# Supplementary Note: Stepwise Mutation of a Nanobody against a DUF433 Domain-Containing Protein

The target is a DUF433 domain-containing protein from Herpetosiphon.

Target sequence: MMMNIEDFFEFRADGAIRIRGHRIDLAHILPYYHDGYSPEMIGLEFPSLPLTTIYAAILYYLSNQVRVDAYMETYFASAQAAITAHEAQATSPVSQRLVMRRNQAA

Starting nanobody, numbered sequentially along the chain: QVQLQESGGGLVQAGGSLRLSCAASGRTSSIYFMGWFRQAPGKEREFVAAISSRWRIINYADSVKGRFTISRDNAKNTVYLQMNSLKPEDTAVYYCAALTYSSDGGPSYYWGQGTQVTVSS

A model of the two together, with the target as the first chain:
């Protein structure tokens, strides 16, 4: 069976692009590539990811830059909101808020 | 795992300028987002500016656009906030924040201790 590049990802309804079978988003991988890391060096940062998956993430980005750039902008806007919400809950039951943020990020 | 240290706060006259610094140490390679927030007495902490050094995304709160500039020195793992045309309403404790990934795929949040900025009229 020939693999489609998109088979490496889960395109979620909230707009997240997740690595299929992992709790790692495309947005976590691609910044290393922009910083000049090789796929092999990225693999050291993400030891659960096969090297083929890392290459697929980079190839997908290079083949879909407009879509991925929009995704990254939305992702960083959500990060601003999440950081603000995390501080607002720093003096309350931390486990409840951390579970909620983990579930949203997943 | 990541420590953030702010510096550069102080007392300044309205219309003046200050430059804040936030130096990151520890496992800094995992940082993908850094930003500044501020909290005035009796108010909630609010977003000021943020930068993604690895993706070239910069955002500002509307209240500071055109007056504040965020920048990053990747070699020093340091983020700067150049604050110009300061107003008394900019008086606050300014906090640096960083967002990292974890090897398990979830984000981790880090805050500095804060640096006081006081703008006198």
């Amino acid at each position: 069976m020939m693999m489609n590049i998109e088979d490496f990802f889960e395109f979620r309804a909230d707009g997240a692009i997740r690595i299929r079978g992992h709790r790692i988003d495309l947005a976590h991988i691609l910044p290393y590539y922009h910083d000049g890391y090789s796929p092999e060096m990225i693999g050291l940062e993400f030891p659960s990811l096969p090297l083929t998956t890392i290459y697929a993430a980079i190839l997908y980005y290079l083949s879909n830059q407009v879509r991925v750039d929009a995704y990254m902008e939305t992702y960083f806007a959500s990060a601003q909101a999440a950081i603000t919400a995390h501080e607002a809950q720093a003096t309350s039951p931390v486990s409840q808020r951390l579970v909620m943020r983990r579930n949203q990020a997943a | 795992q990541v420590q953030l240290q702010e510096s550069g706060g102080g007392l300044v006259q309205a219309g003046g300028s200050l430059r804040l610094s936030c130096a990151a140490s520890g496992r800094t390679s995992s940082i993908y987002f850094m930003g500044w927030f501020r909290q005035a007495p009796g108010k909630e902490r609010e977003f000021v500016a943020a930068i993604s050094s690895r993706w070239r995304i910069i955002n500002y709160a509307d209240s500071v656009k055109g007056r504040f500039t965020i920048s990053r020195d990747n070699a020093k793992n340091t983020v700067y906030l150049q604050m110009n045309s300061l107003k008394p309403e900019d008086t606050a404790v300014y906090y640096c924040a960083a967002l990292t990934y974890s090897s398990d795929g979830g984000p981790s949040y880090y805050w500095g201790q804060g640096t006081q900025v006081t703008v006198s009229s």

Every structure and every outcome below is the computed output of a structure prediction model; no assay has measured binding.

## 1. Isoleucine 57 to tryptophan

The first mutant carries one swap in CDR2, isoleucine 57 to tryptophan. In the starting nanobody, Ile57 rests against target Met72, Glu73 and Phe76, all on a helix.

The model suggests that isoleucine 57 to tryptophan leaves affinity for the target far higher than before. The mutant becomes the current lead.

Trp57 keeps Glu73 and Phe76, gives up Met72, reaches Gln80 and adds a hydrogen bond to Glu73. The likely reason is that tryptophan offers a broad aromatic surface and a polar group, where isoleucine has only a small greasy one. The gain comes even though binder Arg27 loses its salt bridge with target Glu45.

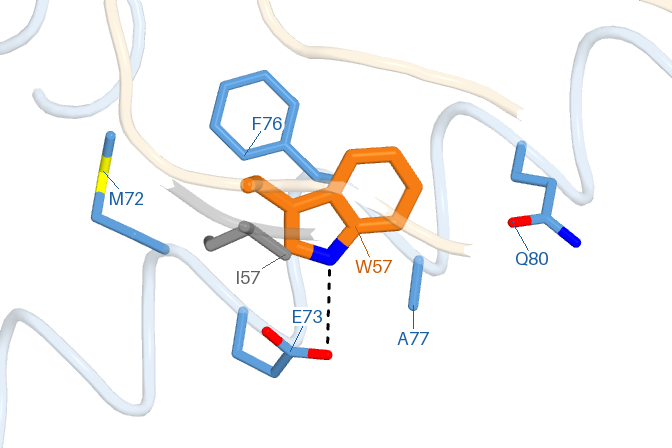
Isoleucine 57 to tryptophan, with the old side chain in gray, the new one in orange, and target residues Met72, Glu73, Phe76, Ala77 and Gln80 in blue. Each close-up shows one of several predicted models, with close polar atoms joined by dashes; a bond that most other predictions lack is treated as absent in the text.

## 2. Serine 52 to leucine

This mutant swaps serine 52 to leucine, also in CDR2. Ser52 is a small residue lying against target Phe76.

The thing to know about serine 52 to leucine is that it is predicted to weaken the interaction with the target severely. The current lead stays.

Leu52 still touches Phe76, and no other contact is seen to change, so the contact pattern does not explain the size of the loss. Crowding by the larger side chain is a plausible cause, but only an inference.

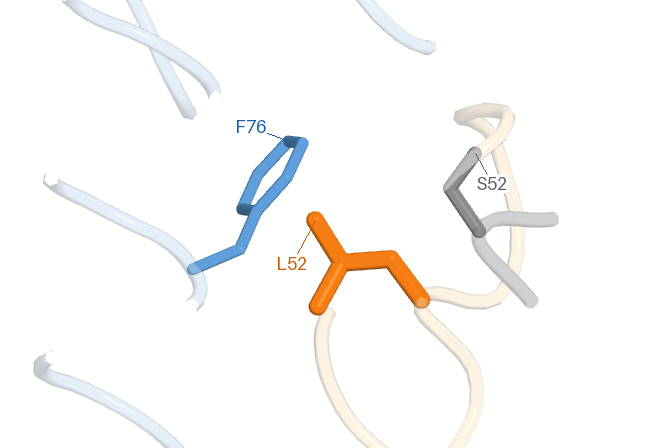
Serine 52 to leucine, beside target Phe76.

## 3. Glycine 105 to aspartate

The swap here is glycine 105 to aspartate, in CDR3. Gly105 sits at the edge of the interface and only grazes target Arg23.

It would seem from the prediction that glycine 105 to aspartate leaves affinity for the target about where it was. The current lead is kept.

Asp105 makes no lasting contact of its own, and binder Ala97 loses its touch on target Ile83. A negative charge might have been expected to attract Arg23, but no salt bridge appears. With so little contact at this position before or after, a small effect is unsurprising.

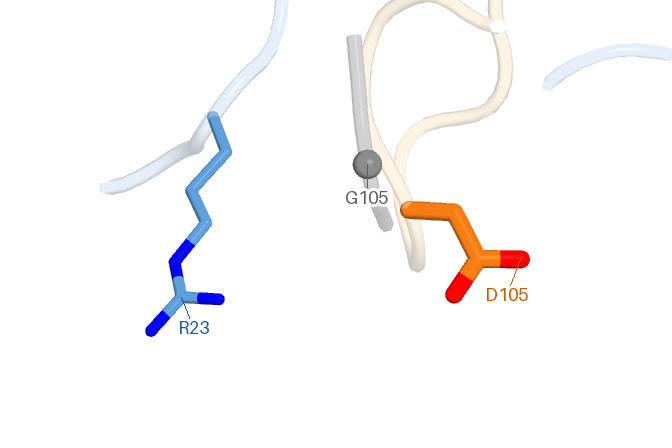
Glycine 105 to aspartate, near target Arg23.

## 4. Serine 52 to threonine, with arginine 56 to tyrosine

Two CDR2 swaps are made together: serine 52 to threonine and arginine 56 to tyrosine. In the current lead, Ser52 lies against target Phe76, while Arg56 forms a salt bridge with target Asp69.

The model suggests that serine 52 to threonine with arginine 56 to tyrosine leaves affinity for the target lower than before. The current lead remains in place.

Thr52 still meets Phe76. Tyr56 leans on target His34 instead, and the salt bridge is gone. Losing that charge pairing probably contributes, since tyrosine carries no charge to offer Asp69, but the two swaps cannot be separated here.

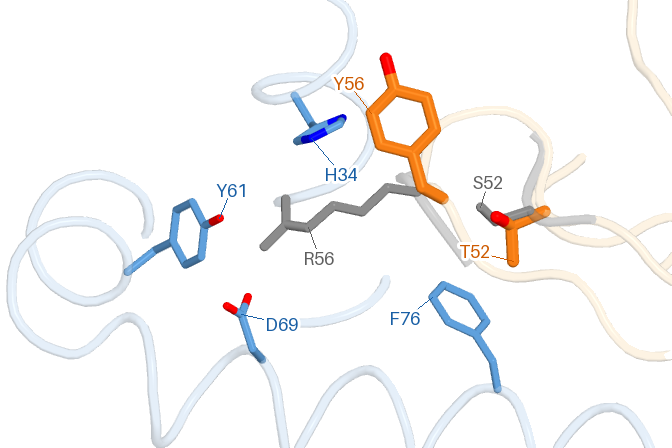
Arginine 56 to tyrosine and serine 52 to threonine, with target His34, Tyr61, Asp69 and Phe76.

## 5. Serine 52 to phenylalanine, tryptophan 55 to methionine, tryptophan 57 to arginine

This mutant changes three CDR2 residues: serine 52 to phenylalanine, tryptophan 55 to methionine and tryptophan 57 to arginine. Ser52 touches target Phe76. Trp55 is buried among target Leu30, Pro31, His34, Tyr61, Met72 and Phe76. Trp57 covers Glu73, Phe76 and Gln80 and hydrogen-bonds to Glu73.

The thing to know about this trio is that it is predicted to weaken the interaction with the target severely. The current lead stands.

The model finds no trustworthy placement for the mutant, so there are no new contacts to read. Removing two large aromatic side chains at once is a likely part of the problem, though no single swap can be blamed.

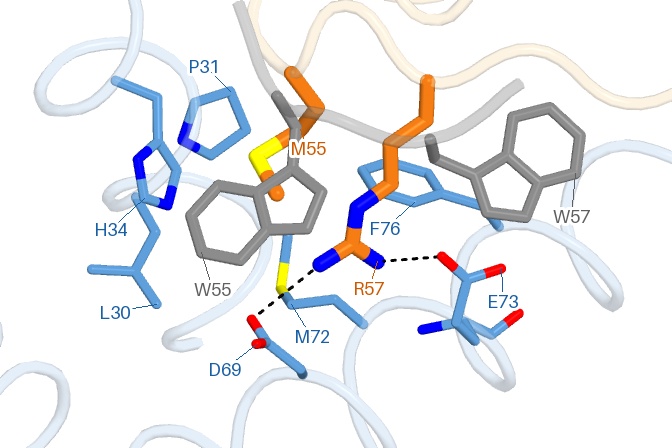
Tryptophan 55 to methionine and tryptophan 57 to arginine, with target Leu30, Pro31, His34, Asp69, Met72, Glu73 and Phe76.

## 6. Serine 29 to valine, glycine 105 to arginine, tyrosine 109 to asparagine

Three swaps are combined: serine 29 to valine in CDR1, and glycine 105 to arginine and tyrosine 109 to asparagine in CDR3. Ser29 makes a backbone hydrogen bond to target Tyr32. Gly105 only brushes Arg23. Tyr109 lies against Ala82, Ile83 and His86.

It would seem from the prediction that this combination leaves affinity for the target higher. The mutant becomes the current lead.

Val29 keeps the backbone bond and now also rests on target Glu45. Arg105 finds no lasting partner, and Asn109 retains only Ile83. Elsewhere, binder Arg27 regains its salt bridge with Glu45, and Phe33 its contact with Phe76. The extra bulk of valine may help at position 29, but the three swaps are not resolved individually.

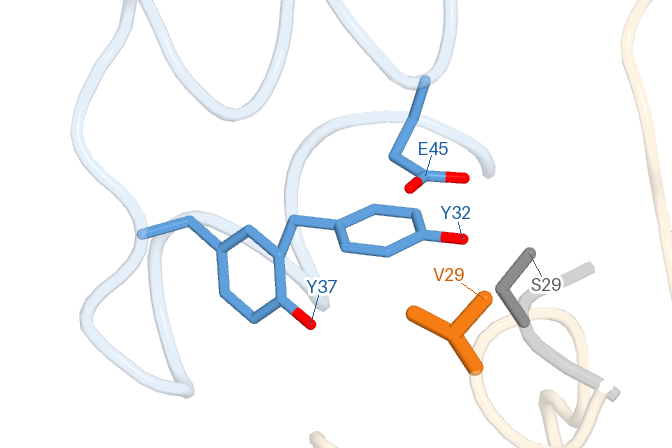
Serine 29 to valine, with target Tyr32, Tyr37 and Glu45.

## 7. Serine 30 to tryptophan, tryptophan 55 to methionine, serine 103 to tyrosine

This mutant carries serine 30 to tryptophan in CDR1, tryptophan 55 to methionine in CDR2 and serine 103 to tyrosine in CDR3. Ser30 has only a glancing contact with target Tyr32, and Ser103 touches Ile24. Trp55 fills a pocket lined by Leu30, His34, Tyr61, Met72 and Phe76.

The model suggests that these three swaps leave affinity for the target far lower than before. The current lead is unchanged.

No reliable arrangement of the complex emerges, so the fate of each contact is unknown. The loss of aromatic surface at Trp55 is a reasonable suspect, but the two added aromatics could equally be disruptive.

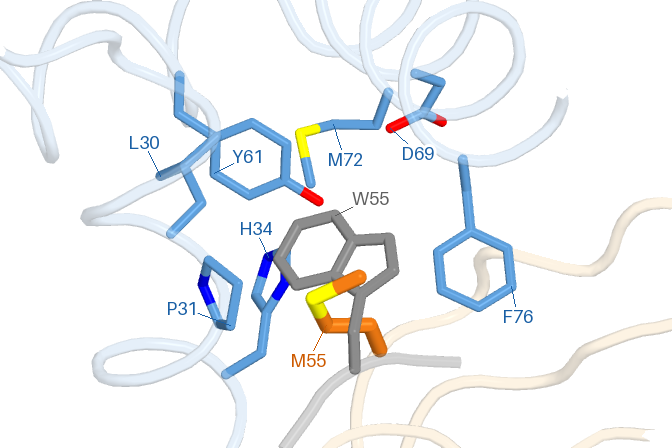
Tryptophan 55 to methionine, with target Leu30, Pro31, His34, Tyr61, Asp69, Met72 and Phe76.

## 8. Tyrosine 32 to arginine, phenylalanine 33 to glycine, arginine 54 to leucine

The swaps are tyrosine 32 to arginine and phenylalanine 33 to glycine in CDR1, with arginine 54 to leucine in CDR2. The Tyr32 side chain hydrogen-bonds to the backbone of target His28 and lies on His28 and Pro31. Phe33 covers Phe76, Ala79, Gln80 and Ile83. Arg54 pairs with Asp35 in a salt bridge, makes a backbone hydrogen bond to His34, and touches Pro31 and Tyr32.

The thing to know about this combination is that it is predicted to weaken the interaction with the target severely. The current lead stays.

Again the model cannot settle the complex. The mutant gives up a large aromatic and a charge partner for Asp35 together, which probably matters, but the shares are unknown.

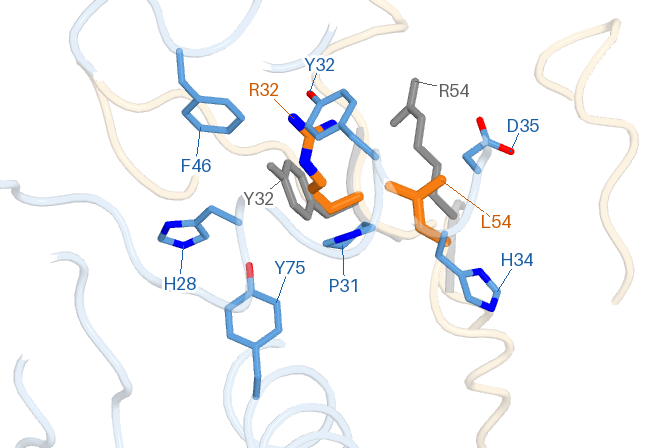
Arginine 54 to leucine and tyrosine 32 to arginine, laid onto the earlier design's pose, with target His28, Pro31, Tyr32, His34, Asp35, Phe46 and Tyr75.

## 9. Valine 29 to arginine

A single CDR1 swap follows, valine 29 to arginine. Val29 makes a backbone hydrogen bond to target Tyr32 and rests on Glu45.

It would seem from the prediction that valine 29 to arginine leaves affinity for the target lower. The current lead is retained.

Arg29 keeps both contacts and adds a salt bridge with Glu45, yet neighboring Arg27 loses its own salt bridge with that residue. The new charge probably replaces an existing pairing rather than adding one. Binder Tyr32 also loses target His28, and Phe33 loses Phe76.

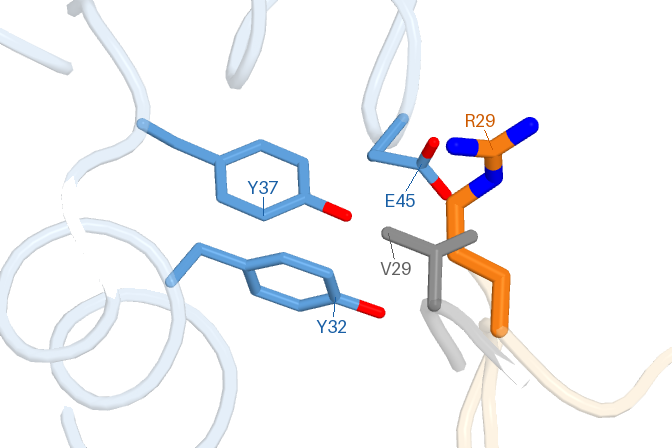
Valine 29 to arginine, with target Tyr32, Tyr37 and Glu45.

## 10. Tyrosine 101 to serine, with glycine 106 to aspartate

Two CDR3 swaps are paired: tyrosine 101 to serine and glycine 106 to aspartate. The Tyr101 side chain hydrogen-bonds to the backbone of target Arg23 and lies on His28 and Phe46. Gly106 has no lasting target contact.

The model suggests that tyrosine 101 to serine with glycine 106 to aspartate leaves affinity for the target lower than before. The current lead holds.

Ser101 keeps His28, now with a hydrogen bond to it, but loses Arg23 and Phe46. Asp106 stays free of the target. Serine is probably too small to replace the surface tyrosine covered, although the aspartate's share is not isolated.

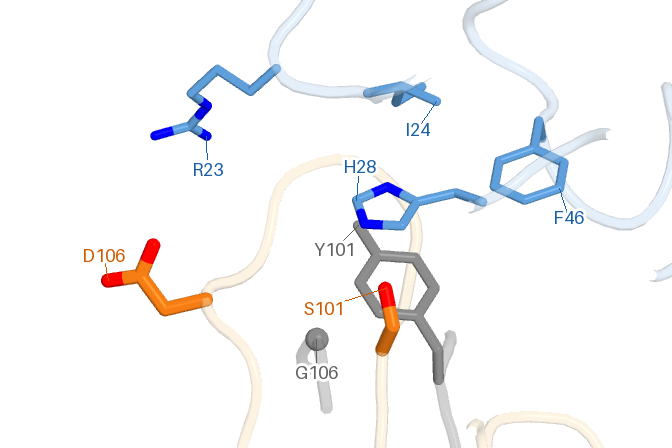
Tyrosine 101 to serine and glycine 106 to aspartate, with target Arg23, Ile24, His28 and Phe46.

## 11. Phenylalanine 33 to tyrosine

This mutant makes one CDR1 swap, phenylalanine 33 to tyrosine. Phe33 sits on a largely nonpolar patch of target helix: Phe76, Ala79, Gln80 and Ile83.

The thing to know about phenylalanine 33 to tyrosine is that it is predicted to weaken the interaction with the target. The current lead is kept.

Tyr33 holds only Gln80, the polar member of the group. The added hydroxyl is probably unwelcome against the nonpolar neighbors. Binder Phe37 also loses Ile83.

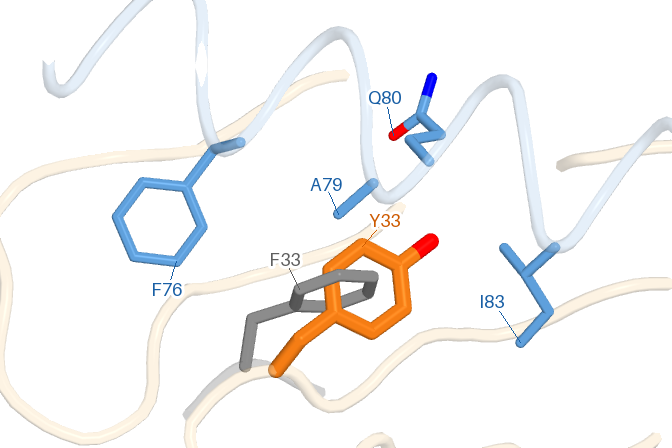
Phenylalanine 33 to tyrosine, with target Phe76, Ala79, Gln80 and Ile83.

## 12. Tyrosine 32 to leucine, arginine 54 to tyrosine, glycine 106 to serine

The three swaps are tyrosine 32 to leucine in CDR1, arginine 54 to tyrosine in CDR2 and glycine 106 to serine in CDR3. Tyr32 bonds to the His28 backbone and touches His28 and Pro31. Arg54 holds Asp35 by a salt bridge and His34 by a backbone hydrogen bond. Gly106 is idle.

It would seem from the prediction that this combination leaves affinity for the target far lower. The current lead stays.

Leu32 meets Pro31 and Tyr75. Tyr54 still hydrogen-bonds to Asp35, but has no charge to pair with it, a probable cost. Binder Val29 and Arg56 lose hydrogen bonds as well. Ser106 hardly meets the target, and the swaps remain entangled.

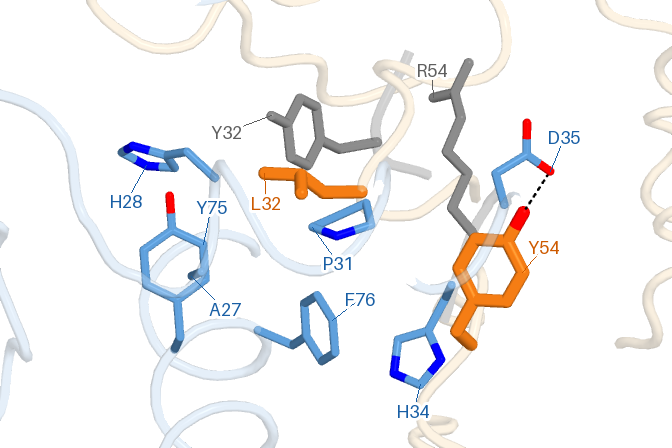
Tyrosine 32 to leucine and arginine 54 to tyrosine, with target Ala27, His28, Pro31, His34, Asp35, Tyr75 and Phe76.

## 13. Tyrosine 101 to glycine

One CDR3 swap is made, tyrosine 101 to glycine. As before, Tyr101 bonds to the Arg23 backbone and lies on target His28 and Phe46.

The model suggests that tyrosine 101 to glycine leaves affinity for the target lower than before. The current lead remains.

Gly101 just skims His28. With no side chain, it probably leaves this part of the target uncovered; a new contact between binder Trp55 and target Pro31 does not make up for it.

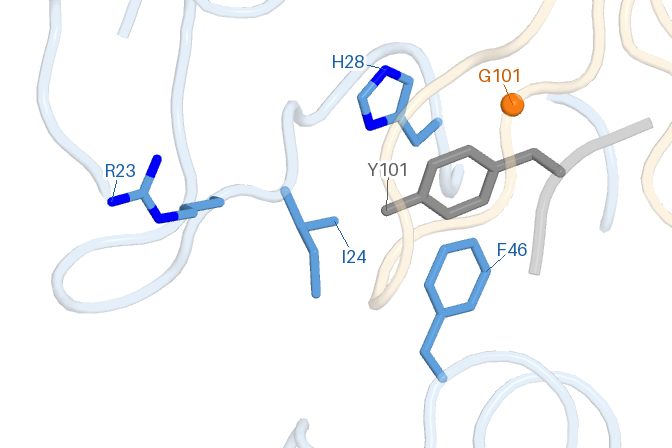
Tyrosine 101 to glycine, with target Arg23, Ile24, His28 and Phe46.

## 14. Phenylalanine 33 to tryptophan

The CDR1 swap is phenylalanine 33 to tryptophan, at the residue that covers target Phe76, Ala79, Gln80 and Ile83.

The thing to know about phenylalanine 33 to tryptophan is that it is predicted to weaken the interaction with the target severely. The current lead is unchanged.

Trp33 keeps only Gln80. It is aromatic but larger, so it probably fits poorly in the space phenylalanine fills. Arg27 also loses its salt bridge with Glu45, and Arg56 its hydrogen bond to Tyr61.

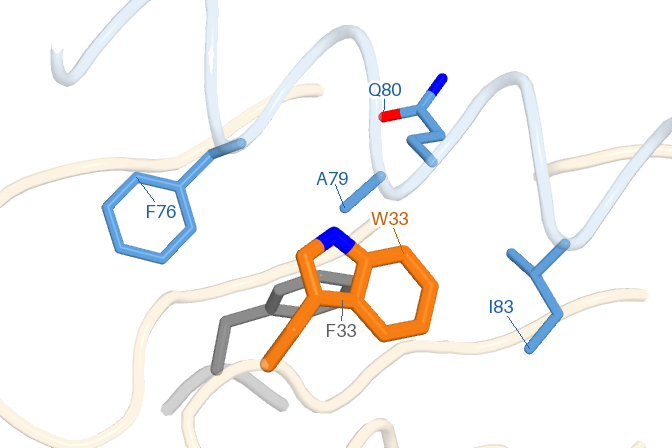
Phenylalanine 33 to tryptophan, with target Phe76, Ala79, Gln80 and Ile83.

## 15. Tyrosine 32 to phenylalanine

This CDR1 swap, tyrosine 32 to phenylalanine, removes a hydroxyl. Tyr32 uses its side chain to bond to the His28 backbone, and lies on target His28 and Pro31.

It would seem from the prediction that tyrosine 32 to phenylalanine leaves affinity for the target about where it was. The current lead is kept.

Phe32 loses the hydrogen bond and Pro31, but keeps His28 and adds Ala27, Tyr75 and Phe76. The wider nonpolar contact probably offsets the lost polar one.

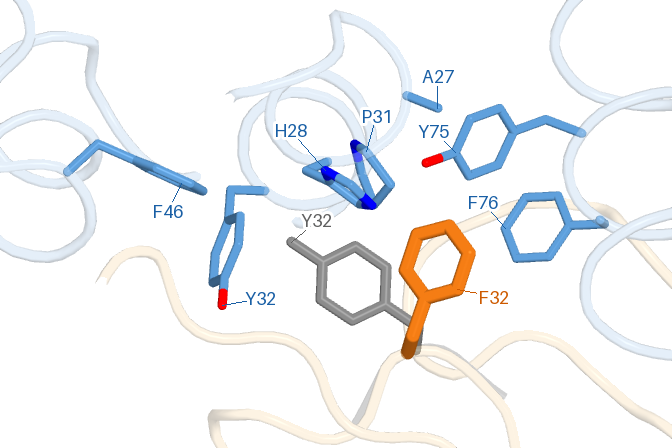
Tyrosine 32 to phenylalanine, with target Ala27, His28, Pro31, Tyr32, Phe46, Tyr75 and Phe76.

## 16. Arginine 54 to methionine

A lone CDR2 swap, arginine 54 to methionine, tests the residue that holds Asp35 by a salt bridge, His34 by a backbone hydrogen bond, and Pro31 and Tyr32 by contact.

The model suggests that arginine 54 to methionine leaves affinity for the target far lower than before. The current lead stays.

Met54 still touches Pro31 and Asp35, but the salt bridge and the bond to His34 are gone. An uncharged side chain probably cannot satisfy Asp35. Arg27's salt bridge with Glu45 disappears too.

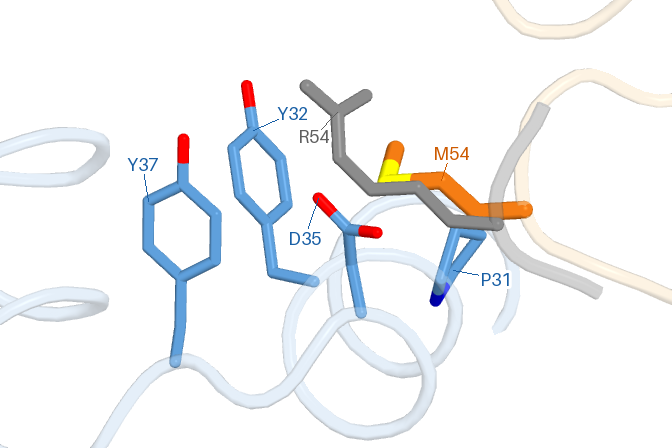
Arginine 54 to methionine, with target Pro31, Tyr32, Asp35 and Tyr37.

## 17. Tyrosine 101 to isoleucine, with arginine 105 to glycine

Two CDR3 swaps are combined: tyrosine 101 to isoleucine and arginine 105 to glycine. Tyr101 bonds to the Arg23 backbone and covers target His28 and Phe46. Arg105 has no lasting contact.

The thing to know about this pair is that it is predicted to strengthen the interaction with the target. The mutant becomes the current lead.

Ile101 keeps only His28, while Gly105 lightly touches Arg23, Ile24 and His28. Several contacts elsewhere are lost, including the Trp57 hydrogen bond to Glu73, so the contacts do not account for the gain. Arg105 was probably contributing little, which would make its removal cheap.

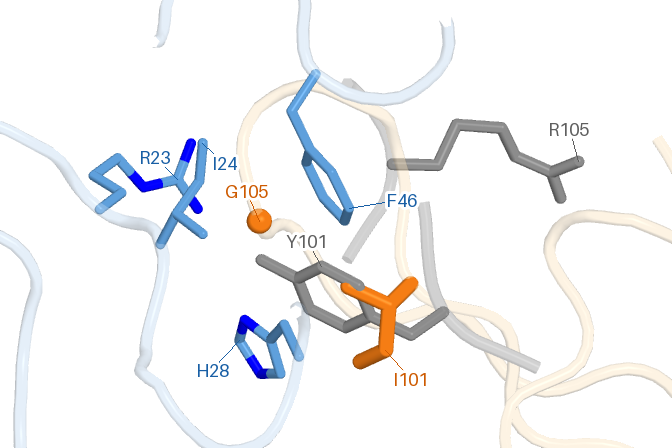
Tyrosine 101 to isoleucine and arginine 105 to glycine, with target Arg23, Ile24, His28 and Phe46.

## The final design

The last mutant is the overall best, and its predicted affinity is far higher than that of the starting nanobody. It differs from the start by valine 29, tryptophan 57, isoleucine 101 and asparagine 109.

Final sequence: QVQLQESGGGLVQAGGSLRLSCAASGRTVSIYFMGWFRQAPGKEREFVAAISSRWRWINYADSVKGRFTISRDNAKNTVYLQMNSLKPEDTAVYYCAALTISSDGGPSNYWGQGTQVTVSS

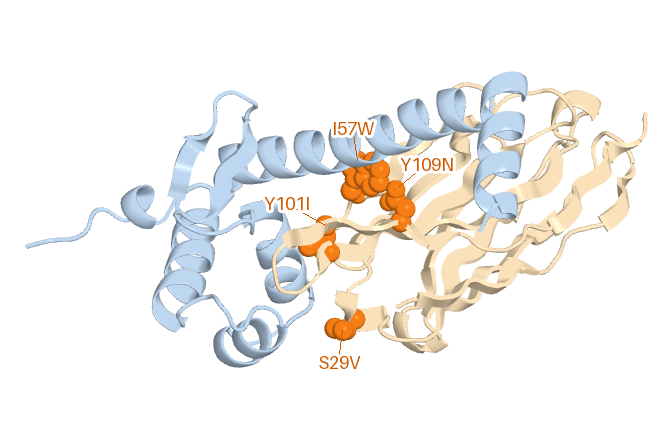
The whole final complex, with the target in pale blue, the binder in pale orange, and the side chains that differ from the start as orange spheres.

## What this target wants from a binder

The predictions favor a binder that covers the target's helical surface with well-fitted aromatics and meets its acidic residues with arginine.

Position 54 calls for arginine, facing Asp35: methionine alone is severely unfavorable, and leucine and tyrosine fail within combinations. Position 33 calls for phenylalanine against Phe76, Ala79, Gln80 and Ile83; tyrosine is worse and tryptophan much worse. Position 57 favors tryptophan over isoleucine. Tryptophan 55 looks important, though methionine there was tried only alongside other swaps.

Position 32 accepts tyrosine or phenylalanine about equally; arginine and leucine appear only in failing combinations. Position 52 is best left as serine, since leucine alone is severely unfavorable. At position 29, valine is preferred to arginine, which competes with Arg27 for Glu45. Arginine 56, facing Asp69, is worth keeping, with the caution that its replacement was tested only in a pair.

Position 101 needs a side chain: glycine is worse than tyrosine, and serine is worse in a pair. Isoleucine belongs to a favorable pair, so its own effect is unproven. Position 105 seems tolerant, and asparagine 109 is accepted without a clear verdict.

What to avoid, on these predictions, is adding bulk at position 52 or 33, putting polar groups against the nonpolar helix face, and removing the charge that answers Asp35.